A tryptophan in a surface loop, together with a second tryptophan and several glutamates, gave the binding site its aromatic and acidic character. The target was a B30.2/SPRY domain-containing protein from Cryptodira, possibly a single domain of it, and the starting design was a helical minibinder of 67 residues. Every structure and effect on binding described here was computed, not measured.

Target sequence: MITTMGPYQRRSEGTFQAEMTLPPDPKLIRGAFPQRSELLEKFKADVILDPDTANPWLIVSADGKSVRSGEKPQENLPENPKRFDLAPCVLGSQGFTSGRHYWEVEFGDQREWAVGVARQSVKRKEWLTLSPKDGIWSQGRWWLRRQAFGSSEPLQPHSGRPGKIGVCLDYEGEWVAFYEDNHTTMMLASFNGEKILPFFYLGGGVHLTLIP

Starting binder sequence: MTNKELKKRVKRLIKKIAKYPESRSWAKWLRYWLKLSPKNPKARKRLEKLLKAFEKEVKEYDKAKKQ

Structure prediction before any mutation:
């Protein structure tokens, strides 16, 4: 048994309480989540991107540690059932079916990206709304209303600054948490016993890098 | 659908989404696939799927804003 009580109750460094939260809001109350330092020490995952899943517009580095939007799509890729053909997404190579895993992603000043996790069954050949109904739990710099139609939206200015965001997946707990600056946001999830994979979404001009 | 009809619908969609800075990368993508679609069946199929998806999202979003 890898965990008899789940991650919150296994912590030895003190009391931890996770507050159930609705989809992320910059003003959400920070609960007693695992400390980032503990996650880095005990739960750091070595995430490698799987270029076979990468949308043709995305360029995965040779070491699988970074991905960027290209100026044009790759035109001669073989047919591949794993590849995202419409949504500009890419997955990590290793999926998880247990335990707690943490990784960090560095981002630049670009406006449109998301990171998180997805079920292995996430649709590859259709457009995605980047929401739990698609089997995706993600956070980043995008307007929820920007699904290619750009209609009127609340002012949620991107900082335009480089930074980093941490992703914590707790499989038994069925939650995903996001660590950015002084904010931690948690999403309750439903994994349905599936393998869960690191997930990345890149708009034009975006470059994302996994931090060693 | 004919190439002419596809081109007309895609250009209409591009005009609608290109107004917003955060959507301009999508307009660039649609233009790229549109340029290739007359001679590349894979590009055409991909473009048709994107067109349908984007038109549906725009329609649903417009309905939600009117309520």
């Amino acid at each position: 048994m890898i965990t008899t009580m789940g991650p919150y109750q296994r912590r030895s460094e003190g009391t931890f309480q996770a507050e159930m939260t609705l989809p992320p809001d910059p003003k959400l109350i920070r609960g007693a989540f695992p400390q980032r330092s503990e996650l880095l020490e005990k739960f750091k995952a070595d995430v490698i991107l799987d270029p076979d899943t990468a949308n043709p517009w995305l360029i995965v580095s040779a070491d699988g540690k970074s991905v960027r939007s290209g100026e044009k799509p790759q035109e001669n890729l073989p047919e591949n059932p794993k590849r995202f053909d419409l949504a500009p997404c890419v997955l990590g190579s290793q999926g998880f079916t247990s335990g707690r895993h943490y990784w960090e992603v560095e981002f630049g000043d670009q406006r449109e990206w998301a990171v998180g996790v997805a079920r292995q069954s996430v649709k590859r050949k259709e457009w995605l709304t980047l929401s739990p109904k698609d089997g995706i739990w993600s956070q980043g710099r995008w307007w929820l209303r920007r699904q290619a139609f750009g209609s009127s939206e609340p002012l949620q200015p991107h900082s335009g600054r480089p930074g980093k965001i941490g992703v914590c997946l707790d499989y038994e707990g069925e939650w995903v948490a996001f660590y950015e600056d002084n904010h931690t946001t948690m999403m309750l999830a439903s994994f349905n016993g599936e393998k869960i994979l690191p997930f990345f979404y890149l708009g034009g001009g975006v470059h994302l890098t996994l931090i060693p | 659908m004919t190439n002419k009809e596809l081109k007309k619908r895609v250009k209409r969609l591009i005009k609608k989404i290109a107004k917003y800075p955060e959507s301009r990368s999508w307009a660039k993508w649609l233009r790229y696939w549109l340029k290739l679609s007359p001679k590349n069946p894979k590009a055409r199929k991909r473009l048709e799927k994107l067109l349908k998806a984007f038109e549906k999202e725009v329609k649903e979003y417009d309905k939600a804003k009117k309520q």

In the starting model, the binder's second helix lay against target Trp57, Pro73 and Pro88, while its third covered target Leu86 and Trp127. All replacements were in the binder, and each mutant was built from, and compared with, the best design so far.

The first mutant, Y32L with K65H, was predicted to weaken binding greatly. Binder Tyr32, in the second helix, had rested against target Trp57, Lys72 and Pro73 and hydrogen bonded to Glu75, whereas binder Lys65 had no stable contact. The mutant could not be placed reliably on the target and was discarded.

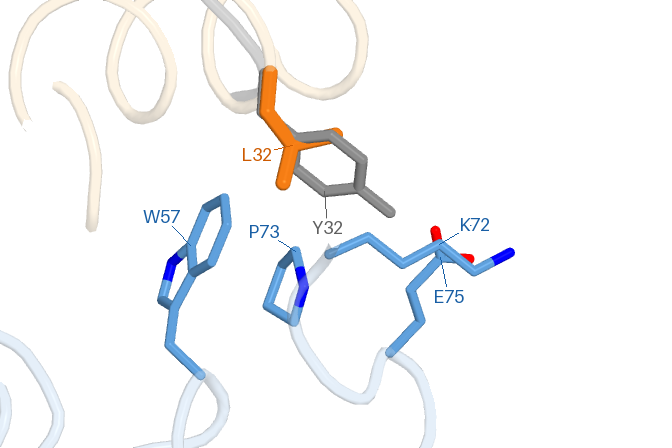
Y32L overlaid on the earlier pose, with the old side chain gray, the new one orange and target Trp57, Lys72, Pro73 and Glu75 blue. Dashes in these pictures mark polar contacts in a single prediction; the text counts only contacts that most of the models share.

W33Y, in the second helix, was expected to give a much stronger binder. The tryptophan had leaned on target Pro73; with the binder repositioned, the tyrosine lay against target Trp57 and hydrogen bonded to it. A smaller ring bearing a hydroxyl may have fitted better there. This mutant became the best design so far.

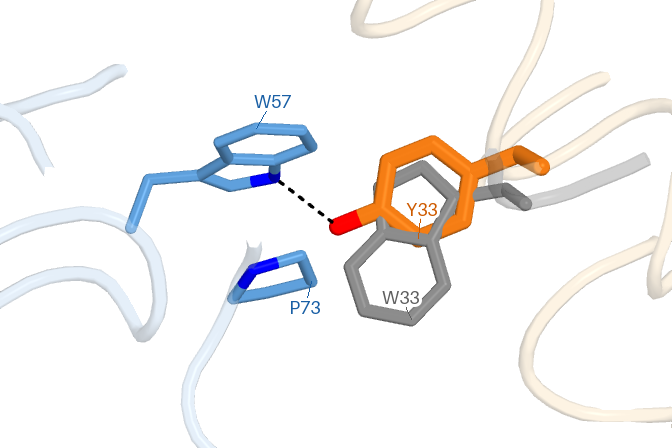
W33Y beside target Trp57 and Pro73.

Y20E left predicted binding about the same. In the binder's loop, the glutamate reached target Trp143, where the tyrosine had lacked a lasting partner, and binder Lys28 gained contact with target Trp57. The added contacts brought no evident advantage, and Tyr20 was retained.

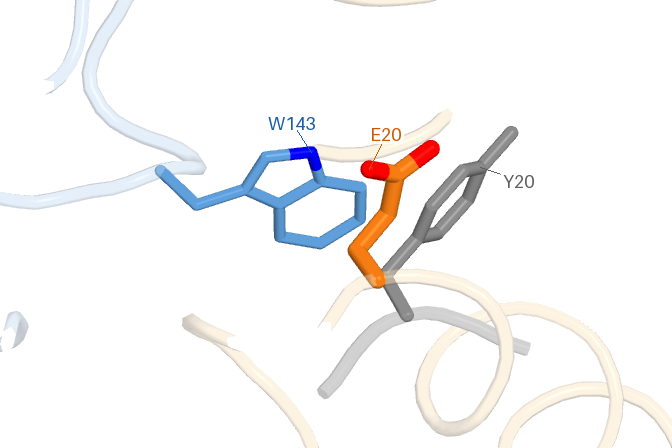
Y20E with target Trp143.

E57W, in the third helix, was expected to make little difference to binding. Binder Glu57 had hydrogen bonded to target Trp127 and touched Leu144, while the new ring lay against both and against Trp143. Wider nonpolar contact perhaps offset the lost hydrogen bond, and the replacement was not kept.

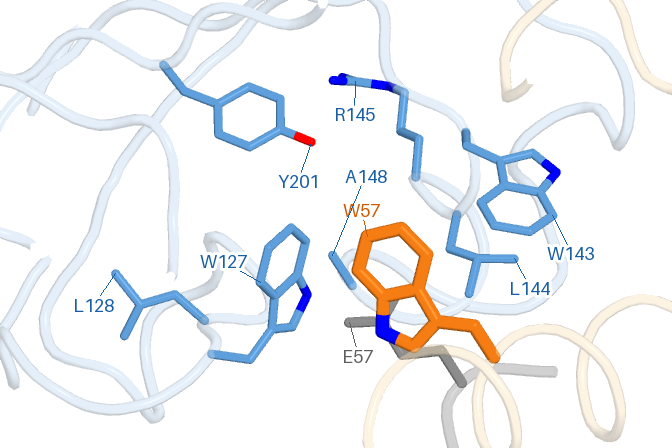
E57W among target residues including Trp127, Trp143 and Leu144.

The mutant combining W29R and K65T was predicted to bind about equally well, and was not adopted. Binder Trp29, in the second helix, had contacted target Trp57 and Pro88; the arginine kept Trp57 and hydrogen bonded to target Ser69, while position 65 stayed uninvolved. The binder moved, and its Trp26 exchanged a hydrogen bond to target Glu112 for one to Tyr201, suggesting compensation through a different arrangement.

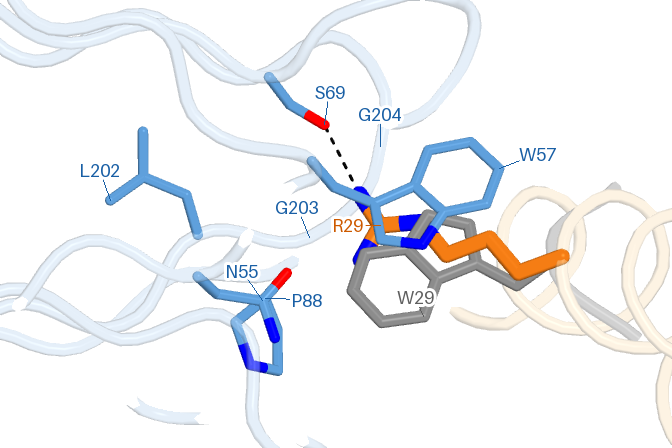
W29R with target residues including Trp57, Ser69 and Pro88.

W29M with A53L was expected to produce a far weaker binder and was rejected. Binder Trp29 had met target Trp57 and Pro88, and binder Ala53, in the third helix, had sat against target Trp127. No dependable bound arrangement emerged. Either losing the ring or crowding Trp127 with a leucine could have been responsible.

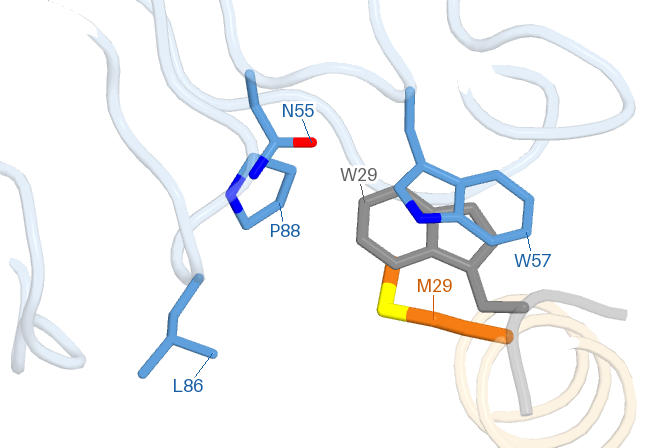
W29M with target Asn55, Trp57, Leu86 and Pro88.

Together, L50D and Y61P were predicted to weaken binding severely, and neither was kept. Binder Leu50 had lain against target Leu86 and Trp127, while binder Tyr61 had no consistent contact. The mutant's placement was uncertain, but a charge on a nonpolar patch and a proline within the third helix were both plausible causes.

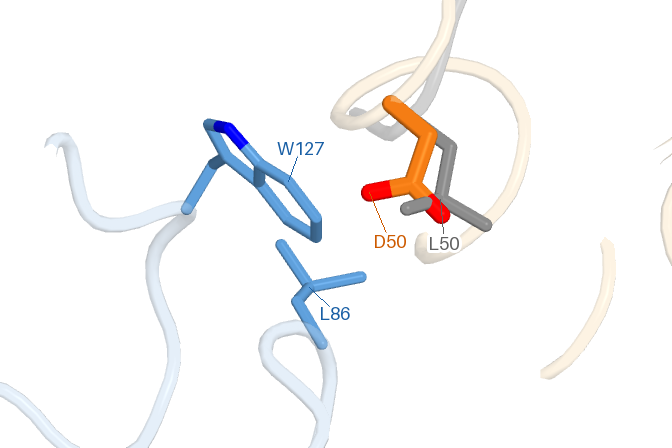
L50D superimposed on the earlier pose, with target Leu86 and Trp127.

K42Y and A64I, both in the third helix, gave a mutant expected to be a weaker binder. The salt bridge from binder Lys42 to target Glu79 disappeared, and the tyrosine found no substitute. The isoleucine only grazed target Leu144, Arg146 and Phe149, from a previously unengaged position. The lost charge pair was a likely cause, although not isolated, and both replacements were dropped.

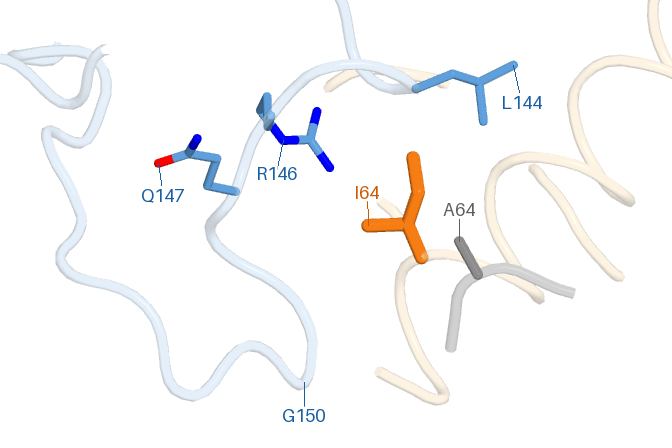
A64I near target Leu144, Arg146, Gln147 and Gly150.

Y32L alone was predicted to weaken binding. The leucine still reached target Trp57 and touched Lys72, but lacked the tyrosine's contact with Pro73 and hydrogen bond to Glu75. Binder Lys49 also lost its salt bridge to target Glu126. Nonpolar bulk apparently could not stand in for a ring with a polar tip, so Tyr32 stayed.

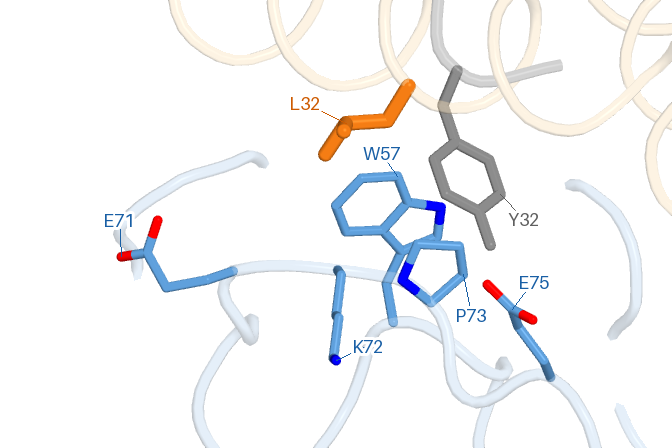
Y32L with target Trp57, Glu71, Lys72, Pro73 and Glu75.

The single replacement W29L was expected to yield a much weaker binder. The modelled complex was too uncertain to interpret, but a short, branched side chain presumably could not cover target Trp57 and Pro88 as the broad indole had. Binder Trp29 was retained.

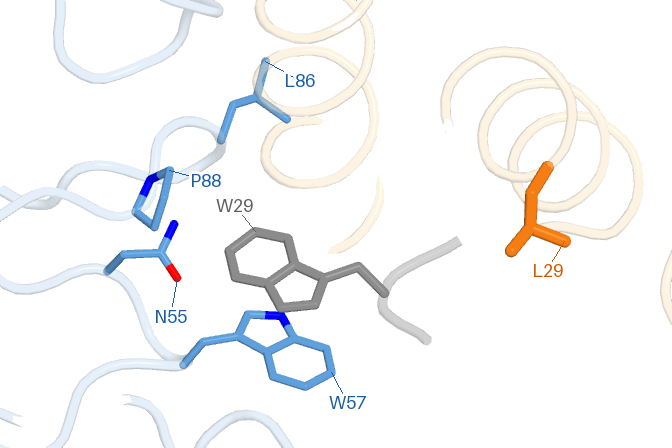
W29L laid over the earlier pose, with target Asn55, Trp57, Leu86 and Pro88.

Y33M was predicted to weaken binding sharply and was set aside. The tyrosine's packing and hydrogen bond with target Trp57 vanished, and the methionine made no persistent contact. Other losses included the salt bridge from binder Lys28 to target Glu71 and the hydrogen bond from binder Trp26 to target Glu112, suggesting that Tyr33 helped seat the whole helix.

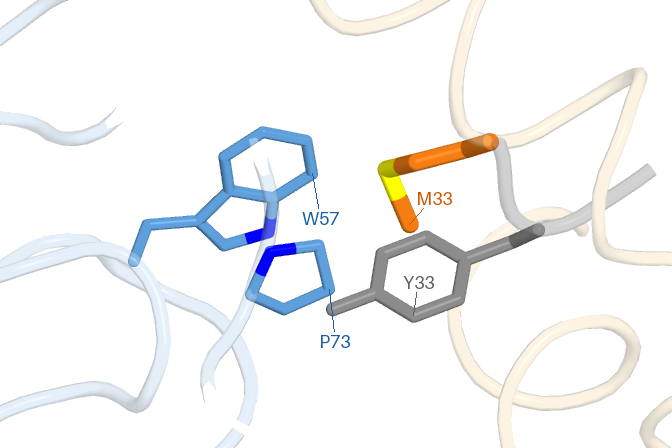
Y33M beside target Trp57 and Pro73.

S23D with W26R was predicted to strengthen binding. Binder Trp26, in the second helix, had contacted target Pro88, Trp127 and Tyr201 and hydrogen bonded to Glu112. The arginine formed a salt bridge with Glu112 and touched target Leu144, while binder Trp29 now reached target Trp127. In the binder's loop, residue 23 lost its contact with target Trp143. The new charge pair may have outweighed repulsion between binder Asp23 and target Glu112, and between binder Arg26 and target Arg145, but neither replacement was tested alone. Both were carried forward in the new best design so far.

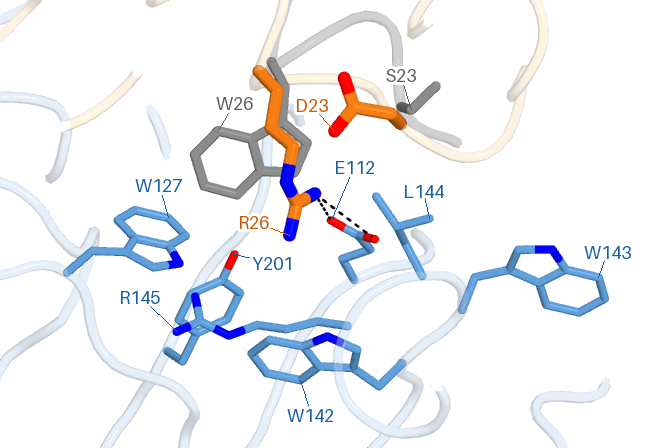
W26R and S23D with target residues including Glu112, Trp143, Leu144 and Arg145.

No appreciable change in binding was predicted for R24K. This loop arginine had merely brushed target Gly204, and the lysine skimmed Gln110, Arg111 and Gly204. Preserving the charge at a peripheral position probably disturbed little, although binder Glu57 lost contact with target Phe149. Arg24 remained.

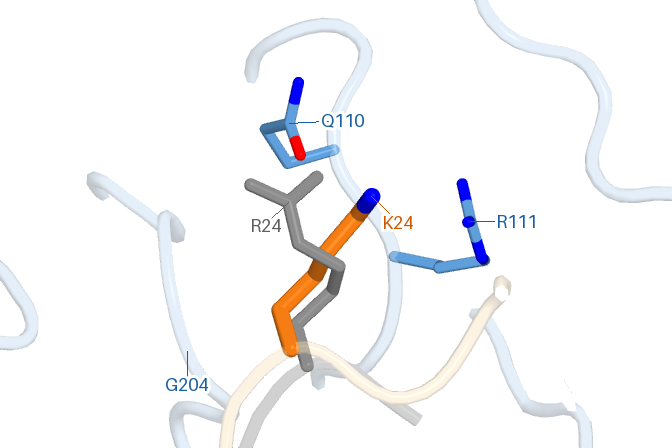
R24K near target Gln110, Arg111 and Gly204.

The E60V mutant was expected to be neither stronger nor weaker as a binder. In the third helix, valine kept the glutamate's contact with target Ala148 and added Phe149, while binder Asp23 traded its proximity to target Glu112 for a salt bridge with Arg145. These seemingly favorable contacts did not explain the outcome, and the mutant was not taken further.

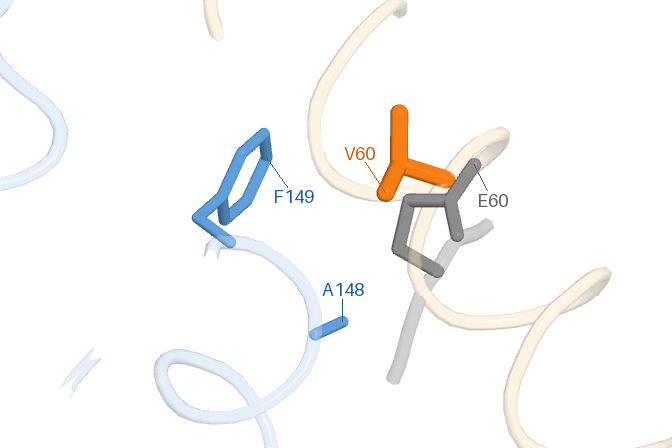
E60V with target Ala148 and Phe149.

With Y61V, predicted binding was essentially unchanged. Binder Tyr61 by now rested on target Trp143 and Leu144, and the valine held only Leu144. The ring therefore seemed dispensable at this end of the third helix, though it stayed in the design.

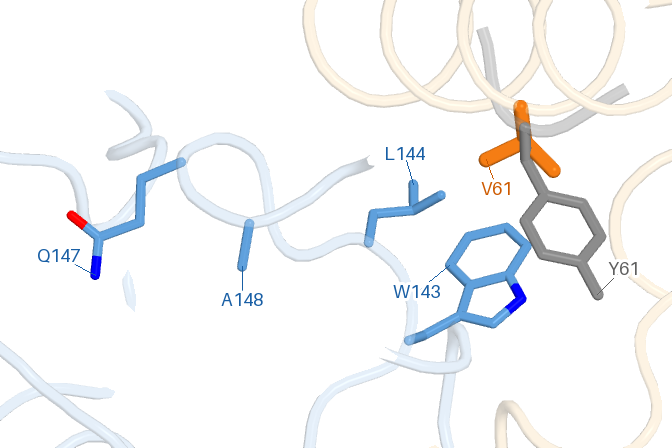
Y61V with target Trp143, Leu144, Gln147 and Ala148.

S25A and E48S were together expected to leave binding much as it was. Binder Ser25 had touched target Gly203 from the loop, whereas the alanine only just reached Gly204 in a shifted pose. Binder position 48 had no regular partner before or after. Both side chains appeared to contribute little, and neither replacement was adopted.

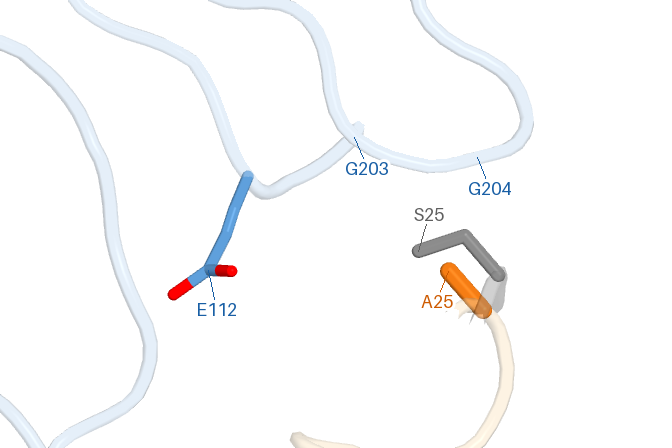
S25A near target Glu112, Gly203 and Gly204.

The pairing of W29I and Y33I was predicted to weaken binding greatly and was rejected. As the binder shifted, its Ile29 kept contact with target Trp57 and Trp127 but lost Pro88, and its Ile33 lost both the packing and the hydrogen bond to target Trp57. Compact, branched side chains probably replaced the flat rings poorly, though their separate effects were unresolved.

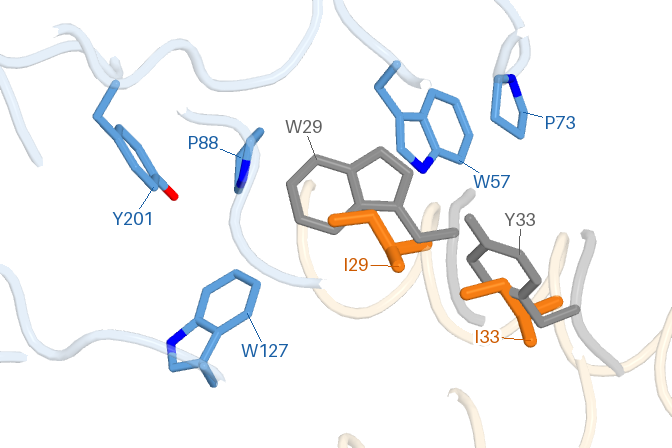
W29I and Y33I with target Trp57, Pro73, Pro88, Trp127 and Tyr201.

K28L with Y33W was expected to bind about as well as the best design so far, and was not kept. The leucine preserved contact with target Trp57 but gave up the salt bridge to Glu71, and the tryptophan at binder position 33 met target Pro73 instead of Trp57. The contacts did not explain why reversing the earlier W33Y gain cost so little; the preference may have depended on neighboring residues.

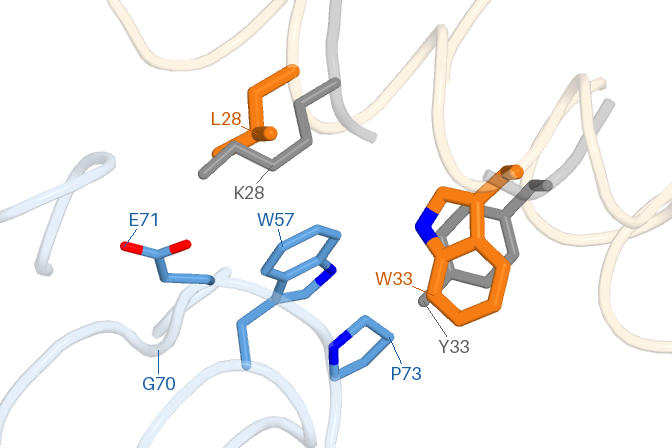
K28L and Y33W with target Trp57, Gly70, Glu71 and Pro73.

The best design overall carried S23D, W26R and W33Y. It was expected to be a much stronger binder than the starting design, and its interface was modelled with confidence.

Final binder sequence: MTNKELKKRVKRLIKKIAKYPEDRSRAKWLRYYLKLSPKNPKARKRLEKLLKAFEKEVKEYDKAKKQ

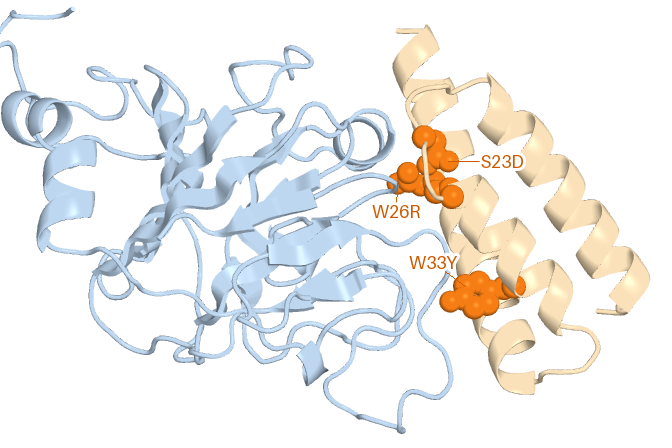
The final complex, with the target pale blue, the binder pale orange and the side chains changed by S23D, W26R and W33Y as orange spheres.

Taken together, the predictions favored aromatic side chains at binder positions 29, 32 and 33, gathered around target Trp57. Tryptophan suited position 29, where arginine was tolerated in one double mutant. Tyrosine suited position 32, with its hydrogen bond to target Glu75, and position 33, although tryptophan there was comparable alongside K28L. Asp23 and Arg26 were favored as a pair near target Glu112.

Along the third helix, the favored binder placed nonpolar Leu50, Ala53 and Phe54 against target Trp127, and basic Lys42, Arg46 and Lys49 opposite target Glu79, Asp85 and Glu126, respectively, though none of these was varied alone. The replacements tried at binder positions 20, 24, 25, 48, 57 and 60, and valine at 61, offered no predicted gain. On the evidence of double mutants, the predictions discouraged an acid at position 50, leucine at 53, a helical proline and the loss of Lys42. Most consistently, they argued against exchanging the rings at 29, 32 and 33 for aliphatic side chains.